# Changes to an antibody Fv against a TIGR00725 family protein

The target is a TIGR00725 family protein, or one domain of it: MQVGVIGSGSCYDDVCEFAFRLGQLLAERGCVVINGGLGGVMEAVSRGVSSRGGVAIGIVPGKDRRDANPYCKYVIATNMGHARNMIIVHSSDVLVAVGGGYGTVSEMAIALKEGKRVVAYKPAVKLEGLIVVKTPEEAVSKALEGLE

The starting Fv, numbered sequentially along each chain: VH: QVQLQQSDAELVKPGASVKISCKASGYTSTNYILHWVKQKPEQGLEWIGYIVISHDRLKYNEKFKGKATLTADKSSSTAYMQLNSLTSEDSAVYFCKMEPLQYWGQGTTLTVSS VL: DIVMTQSQKFMSTSLGNRVSVTCKASQNVFDALAWFQQKPGQSPKTLIYSATTRQSGVPDRFTGSGSGTDFTLTINNVQSEDLAEYFCQQYFSIRLTFGGGTKLEIK

Predicted structure:
């Protein structure tokens, strides 16, 4: 099961805590976590995955794998800028959005358009079809429901 | 089965440089974080920095910038720490430490003596 | 920086007893906490990681508990080979920080 985790390149407090715990839970379920490989939510979820010995794949927008946070087990350098977000969406069986702004909203919209399940914690806008959750445990439960 | 093998103890003069190695074996992935840690007798442990072996991302404790230089050779699974402009304050045991697995190297004792 | 505090520097016990070593973090580190043992002249040996998970090869008399800011290493049925110094370490931040250590003595 490949789970895409999307969110801002910066995060604070409850958003970072959510992302970290989400990563732990996904790793415990044997999921591979796909993310943008940078800071904020991407780093927090990757740290959670790594703390449980799981696999986080970072798909970075630049050409240098060294741009990735240290917790991504594997890094794919794309040199595609924002276009790399499509790789994240297409490589994921489901997506979990954690906070975020316009970039995250864009990824959620693309995923919903592609007919993929999107679970969201504190989404900046409500899009029809989002499964909004309040806890990381709920996020994992809703993301994996009927897919395991 | 995971083992971190560090280079031998060093006895050096003030002002010299030393390069300490840490080779990983029994672990097939090159994607791990390697930390370096300093321990002086009766003074506890102090983090120097890390390097990610597979892609050379690194960060230093500000206290050790200019003192330590971290490098890695992915093909041999070996990390290196060079310590420059040595003084008696640098006399310590230096450990490498792996993450996400929590294995320690055996330590390299550095003695800086006039 | 995340400060890790082990309030007891020394502890004494007898063979077969139960001892608890405590560690407090200055901020939430979740369960990204390790305990390691160090004997004089030897390298550290990780006992517990993720606050509660025993490292491979570590006897089950070593148990870890706690999360967030308060952590405990419990040694049941203390053996003579458990004479050592015990450290907590957080790895929630990439900048690792360590407790000051607790020396366990056997009467």
């Amino acid at each position: 099961m490949q789970v895409g985790v999307i969110g801002s390149g910066s995060c604070y407090d409850d958003v970072c805590e959510f992302a970290f715990r989400l990563g732990q839970l996904l790793a415990e379920r044997g999921c591979v976590v796909i993310n943008g490989g940078l800071g904020g939510v991407m780093e927090a979820v990757s740290r959670g995955v790594s703390s449980r010995g799981g696999v986080a794949i970072g798909i970075v927008p630049g050409k240098d794998r060294r741009d990735a946070n240290p917790y991504c087990k594997y890094v794919i350098a794309t040199n595609m800028g924002h276009a790399r977000n499509m790789i994240i969406v297409h490589s994921s069986d489901v997506l979990v959005a954690v906070g975020g702004g316009y970039g995250t909203v864009s990824e959620m919209a693309i995923a919903l358009k592609e007919g993929k399940r999107v679970v969201a914690y504190k989404p900046a806008v409500k899009l029809e079809g989002l499964i909004v959750v309040k806890t990381p445990e709920e996020a994992v439960s809703k993301a994996l429901e009927g897919l395991e | 089965q995971v083992q971190l093998q560090q280079s031998d103890a060093e006895l050096v003069k003030p002002g010299a440089s030393v390069k300490i190695s840490c080779k990983a074996s029994g672990y097939t992935s090159t994607n791990y974080i390697l930390h370096w840690v300093k321990q002086k007798p009766e003074q506890g442990l102090e983090w120097i920095g890390y390097i990610v072996i597979s892609h050379d991302r690194l960060k230093y404790n500000e206290k050790f910038k200019g003192k330590a230089t971290l490098t890695a050779d992915k093909s041999s699974s070996t990390a290196y720490m060079q310590l420059n402009s040595l003084t008696s304050e640098d006399s310590a045991v230096y450990f490498c430490k792996m993450e996400p697995l929590q294995y320690w190297g055996q330590g390299t004792t550095l003695t800086v003596s006039s | 920086d995340i400060v890790m505090t082990q309030s007891q520097k020394f502890m004494s016990t007898s063979l077969g007893n139960r001892v608890s070593v405590t560690c407090k973090a200055s901020q939430n580190v979740f369960d990204a906490l390790a305990w390691f043992q160090q004997k004089p002249g030897q390298s550290p040996k990780t006992l517990i990681y993720s606050a509660t998970t025993r490292q491979s090869g570590v006897p089950d008399r070593f148990t870890g508990s706690g999360s967030g800011t308060d952590f405990t290493l419990t040694i049941n049925n203390v053996q003579s080979e458990d004479l050592a110094e015990y450290f907590c370490q957080q790895y929630f931040s990439i900048r690792l920080t360590f407790g000051g250590g607790t020396k366990l003595e056997i009467k």

All structures and outcomes here are computed predictions, and none comes from an assay.

## F to D at position L:92

Changing F to D at position 92 of the light chain (L:) produces much looser predicted binding than the starting design. In CDR-L3, L:F92 packs against the target's helical residues F20 and R47, and its backbone hydrogen-bonds to R47. With aspartate, no reliable pose emerges. A possible charge pair with R47 apparently cannot replace the ring.

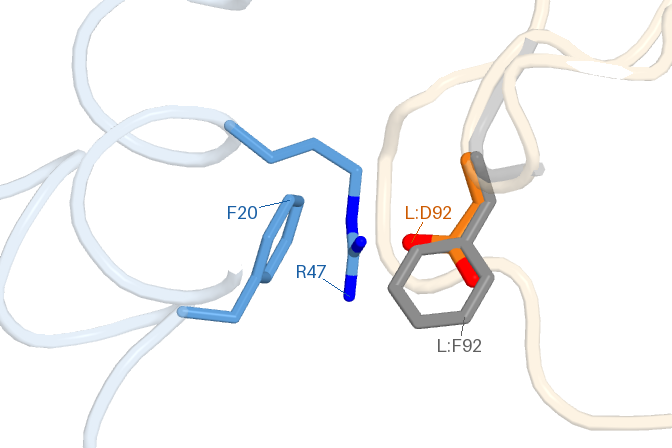
F to D at L:92, overlaid on the earlier pose by target F20 and R47, with the old side chain gray, the new one orange and the target blue. In every panel, a dashed line is a polar contact in that particular model; the text follows the consensus of the predictions, so the two can differ.

## D to P at position H:56

My guess from the modelling is that D to P at position 56 of the heavy chain (H:) leaves binding about the same. Both residues only graze target R66 from CDR-H2, so the charge probably contributes little. The aspartate stays.

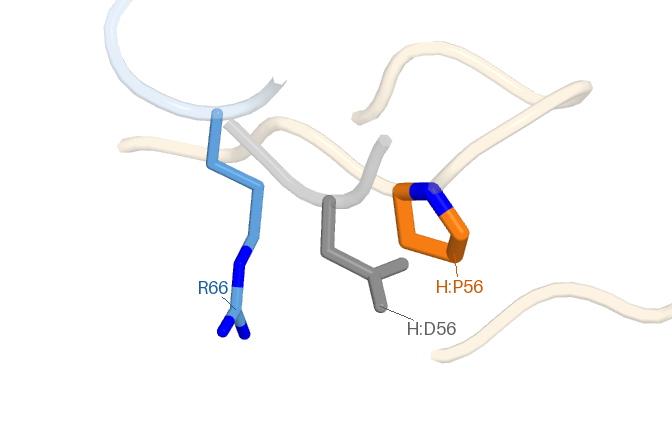
D to P at H:56, beside target R66.

## D to Y at position L:31

In this binder, D to Y at position L:31 sharply reduces predicted binding. From CDR-L1, L:D31 hydrogen-bonds to target Q24 and forms a salt bridge with R52. Tyrosine is bulky and neutral, and the variant has no dependable pose, which suggests this polar spot needs the small acid.

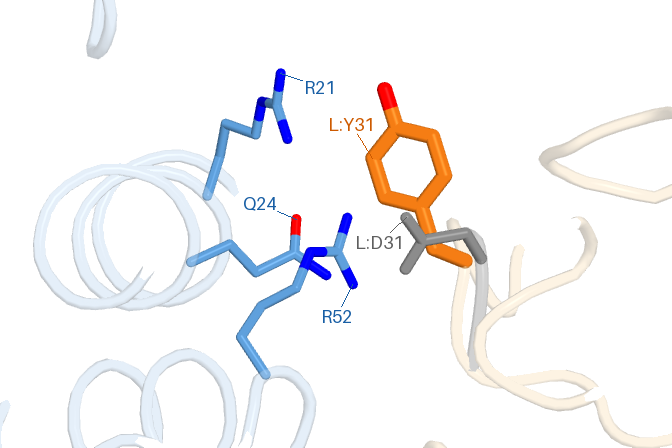
D to Y at L:31, overlaid on the earlier pose by target R21, Q24 and R52.

## F to W at position L:30

Consider F to W at position L:30. Relative to the best design so far, predicted affinity is greatly lowered. L:F30, in CDR-L1, lies against target E17 and F20. Tryptophan keeps the aromatic character, yet the placement of the binder becomes uncertain. The larger ring may not fit against this helix.

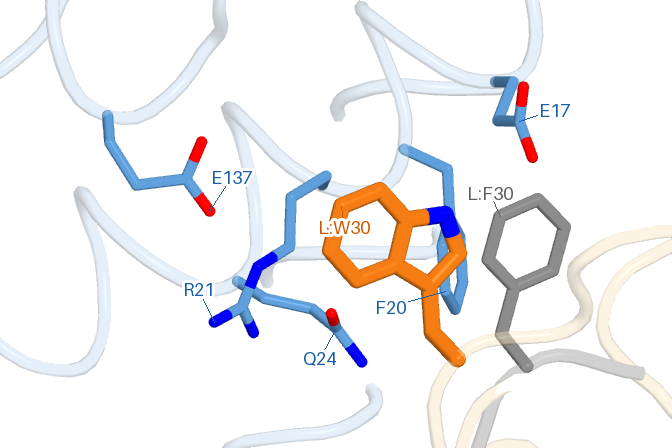
F to W at L:30, with target E17, F20, R21, Q24 and E137.

## H to N at position H:55

Changing H to N at position H:55 gives much looser predicted binding. H:H55, in CDR-H2, only brushes target R65, R66, C72 and V75, but asparagine leaves no trustworthy pose. Such light contacts do not explain the loss, though the ring may fill space that the smaller amide cannot.

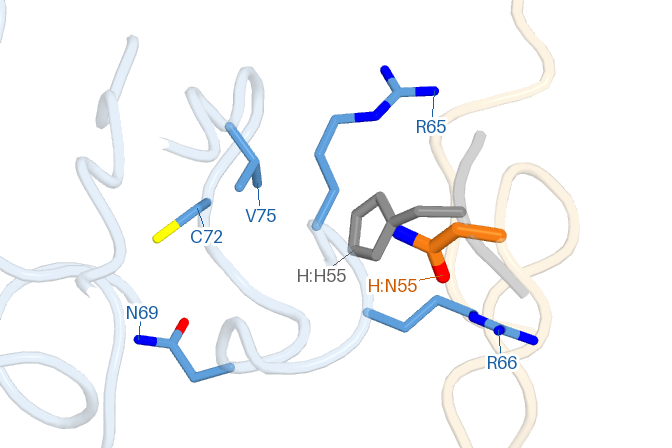
H to N at H:55, with target R65, R66, N69, C72 and V75.

## F to N at position L:92

My guess from the prediction is that F to N at position L:92 weakens binding severely. The ring that rests on target F20 and R47 is gone, and the complex cannot be placed reliably. Since neutral asparagine fares like aspartate, the likely problem is lost packing surface rather than charge.

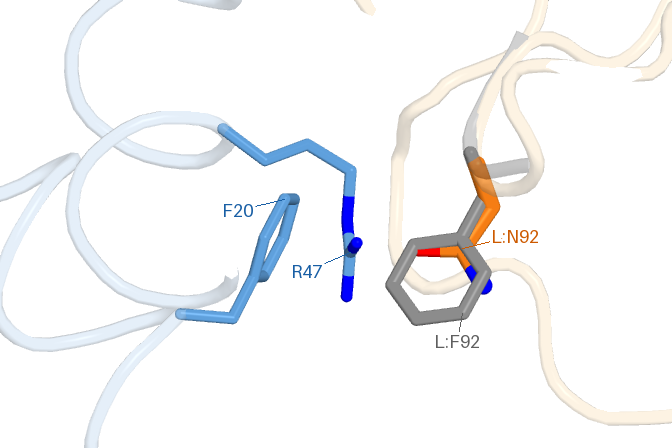
F to N at L:92, overlaid on the earlier pose by target F20 and R47.

## F to Y at position L:92

In this binder, F to Y at position L:92 boosts predicted binding. Tyrosine preserves the packing on target F20 and R47 and the backbone hydrogen bond to R47. Elsewhere, H:D56 now packs on target R66. The hydroxyl shows no new bond, so the local contacts do not explain the gain. L:Y92 is carried forward.

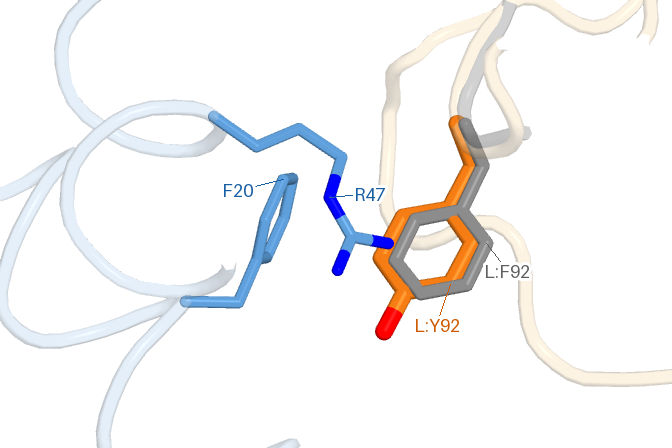
F to Y at L:92, with target F20 and R47.

## I to L at position H:33

Consider I to L at position H:33. Against the best design so far, expected affinity falls steeply. H:I33, in CDR-H1, packs on P70 and Y71 in a target loop, whereas the leucine variant finds no convincing pose. The two side chains are equal in size but branch at different carbons, so shape seems to matter here.

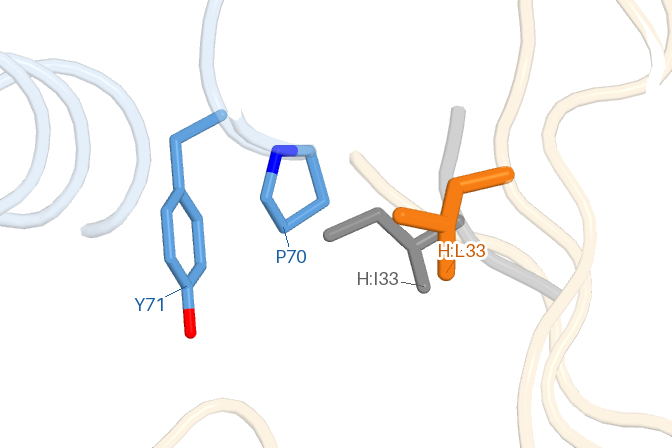
I to L at H:33, overlaid on the earlier pose by target P70 and Y71.

## H to Y at position H:55

Changing H to Y at position H:55 produces tighter predicted binding than the best design so far. In that design, histidine packs on target R65. Tyrosine keeps this contact, also packs on V75 in a strand, and hydrogen-bonds to the backbone of loop residues N69 and C72. H:R57 gains a bond to the backbone of target D67.

A longer ring with a polar tip plausibly reaches groups that histidine and asparagine cannot. H:Y55 is kept.

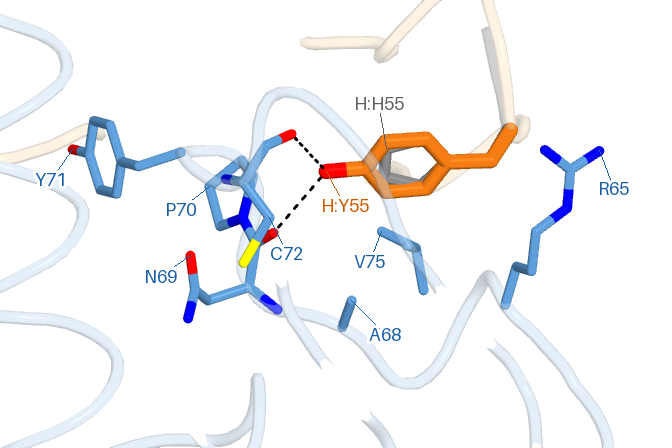
H to Y at H:55, with target R65, A68, N69, P70, Y71, C72 and V75.

## S to P at position L:93

I would guess from the model that S to P at position L:93 greatly weakens binding. Serine makes only glancing contact with target Y71, yet proline yields no credible pose. Proline restricts the backbone and may distort CDR-L3 between two contact residues, L:Y92 and L:I94.

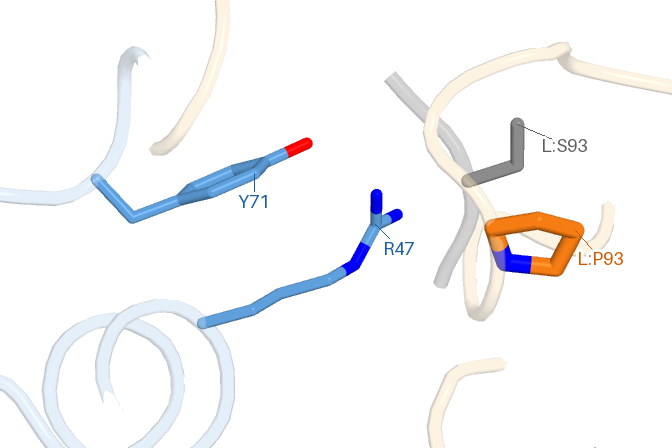
S to P at L:93, with target R47 and Y71.

## D to L at position L:31

In this binder, D to L at position L:31 strongly reduces computed binding, and no pose is well supported. Leucine can form neither the hydrogen bond to target Q24 nor the salt bridge with R52. It is much closer to aspartate in size than tyrosine is, so lost polar pairing is the likelier cause in both variants.

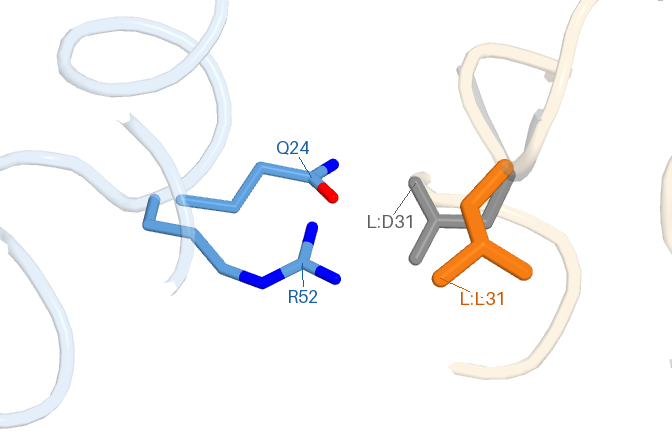
D to L at L:31, overlaid on the earlier pose by target Q24 and R52.

## P to T at position H:100

Consider P to T at position H:100. Compared with the best design so far, predicted affinity is lowered. Proline, in CDR-H3, just reaches target S50, while threonine holds no consistent contact. H:S29 gains a hydrogen bond to target K73, but H:R57 loses its bond to the D67 backbone. These distant effects suggest a small shift of the binder. The proline stays.

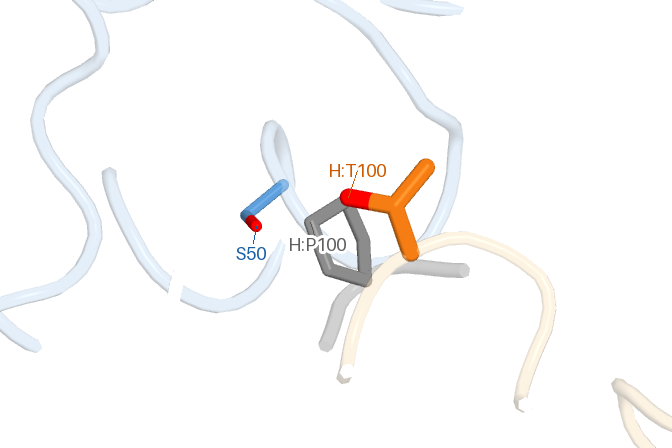
P to T at H:100, beside target S50.

## S to D at position H:29 and N to H at position H:31

Together, S to D at position H:29 and N to H at position H:31 produce tighter predicted binding. Both sit in CDR-H1. H:S29 only skims target K73, whereas H:D29 forms a salt bridge with it. H:N31 packs on K73 and hydrogen-bonds to its backbone. H:H31 instead bonds to the backbone of target P70 and C72 and packs on C72 and K73.

The pair appears to hold both the lysine's charge and more of the loop, but neither change is tested alone, so the credit cannot be divided. Both are carried forward.

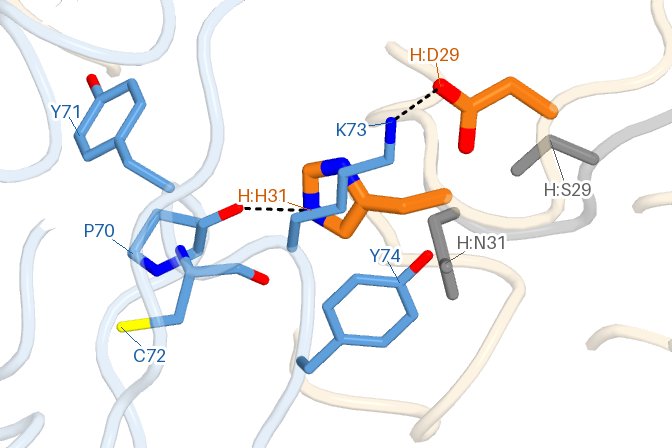
S to D at H:29 and N to H at H:31, with target P70, Y71, C72, K73 and Y74.

## P to Q at position H:100

My guess from the computation is that P to Q at position H:100 leaves binding essentially unchanged. Glutamine, like proline, makes only faint contact with target S50. Proline thus seems dispensable, and threonine's cost may come from its branching near the backbone, although that trial lacks the CDR-H1 changes. H:P100 remains.

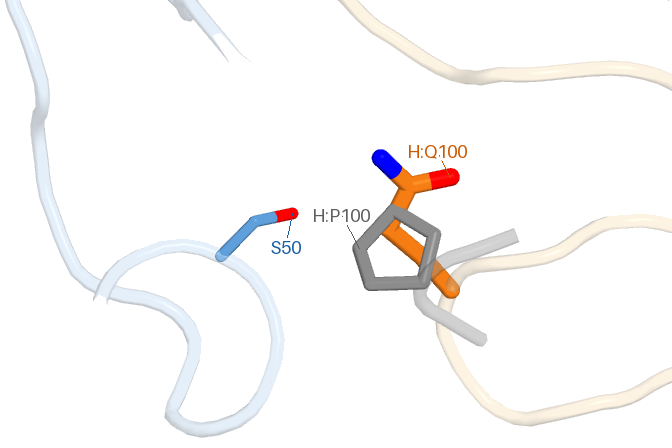
P to Q at H:100, beside target S50.

## Y to L at position L:92

In this binder, Y to L at position L:92 reduces predicted binding. Leucine still packs on target F20 and R47 and keeps the backbone hydrogen bond, so contacts alone do not explain the drop. A flat ring probably suits the phenyl and guanidinium groups better, while leucine supplies enough bulk to hold a pose, unlike aspartate or asparagine. L:Y92 stays.

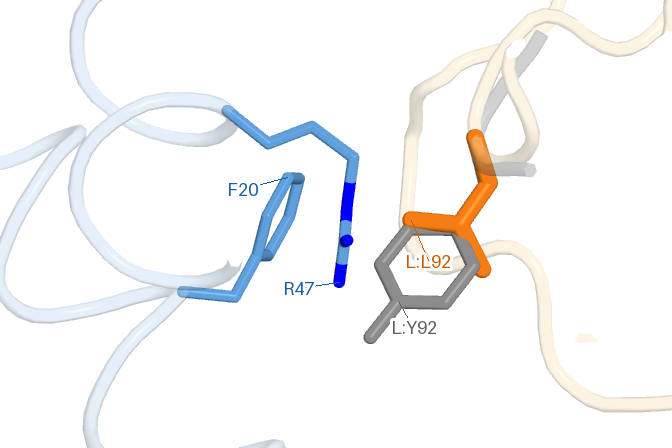
Y to L at L:92, with target F20 and R47.

## What this target wants from a binder

The best design overall combines L:Y92, H:Y55, H:D29 and H:H31. It has a confidently modelled interface and is predicted to bind far better than the start.

Its sequence is: VH: QVQLQQSDAELVKPGASVKISCKASGYTDTHYILHWVKQKPEQGLEWIGYIVISYDRLKYNEKFKGKATLTADKSSSTAYMQLNSLTSEDSAVYFCKMEPLQYWGQGTTLTVSS VL: DIVMTQSQKFMSTSLGNRVSVTCKASQNVFDALAWFQQKPGQSPKTLIYSATTRQSGVPDRFTGSGSGTDFTLTINNVQSEDLAEYFCQQYYSIRLTFGGGTKLEIK

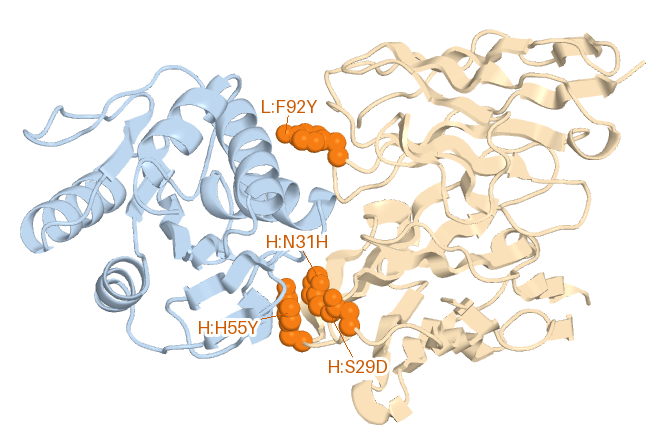
The whole final complex, with the target pale blue, the binder pale orange and side chains that differ from the start as orange spheres.

On the target's helices, the predictions favor an aromatic ring at L:92 against F20 and R47, with tyrosine the best of those tried. They also favor phenylalanine at L:30 against E17 and F20, and aspartate at L:31 for Q24 and R52.

Around the target's loop, they favor nonpolar packing combined with hydrogen bonds to the backbone. H:I33 and L:I94 cover P70 and Y71, with H:Y50 and H:V52 also on P70. H:Y55 and H:R57 bond to the backbone, and the H:D29 and H:H31 pair engages P70, C72 and K73. Of these, H:Y50, H:V52, H:R57 and L:I94 are never varied, so their importance is inferred from contacts alone.

The predictions argue against small polar residues at L:92 or H:55, loss of the acid at L:31, and proline at L:93. Even conservative changes, such as tryptophan at L:30 or leucine at H:33, are heavily disfavored. Proline at H:56 and glutamine at H:100 are tolerated without gain, while threonine at H:100 is best avoided.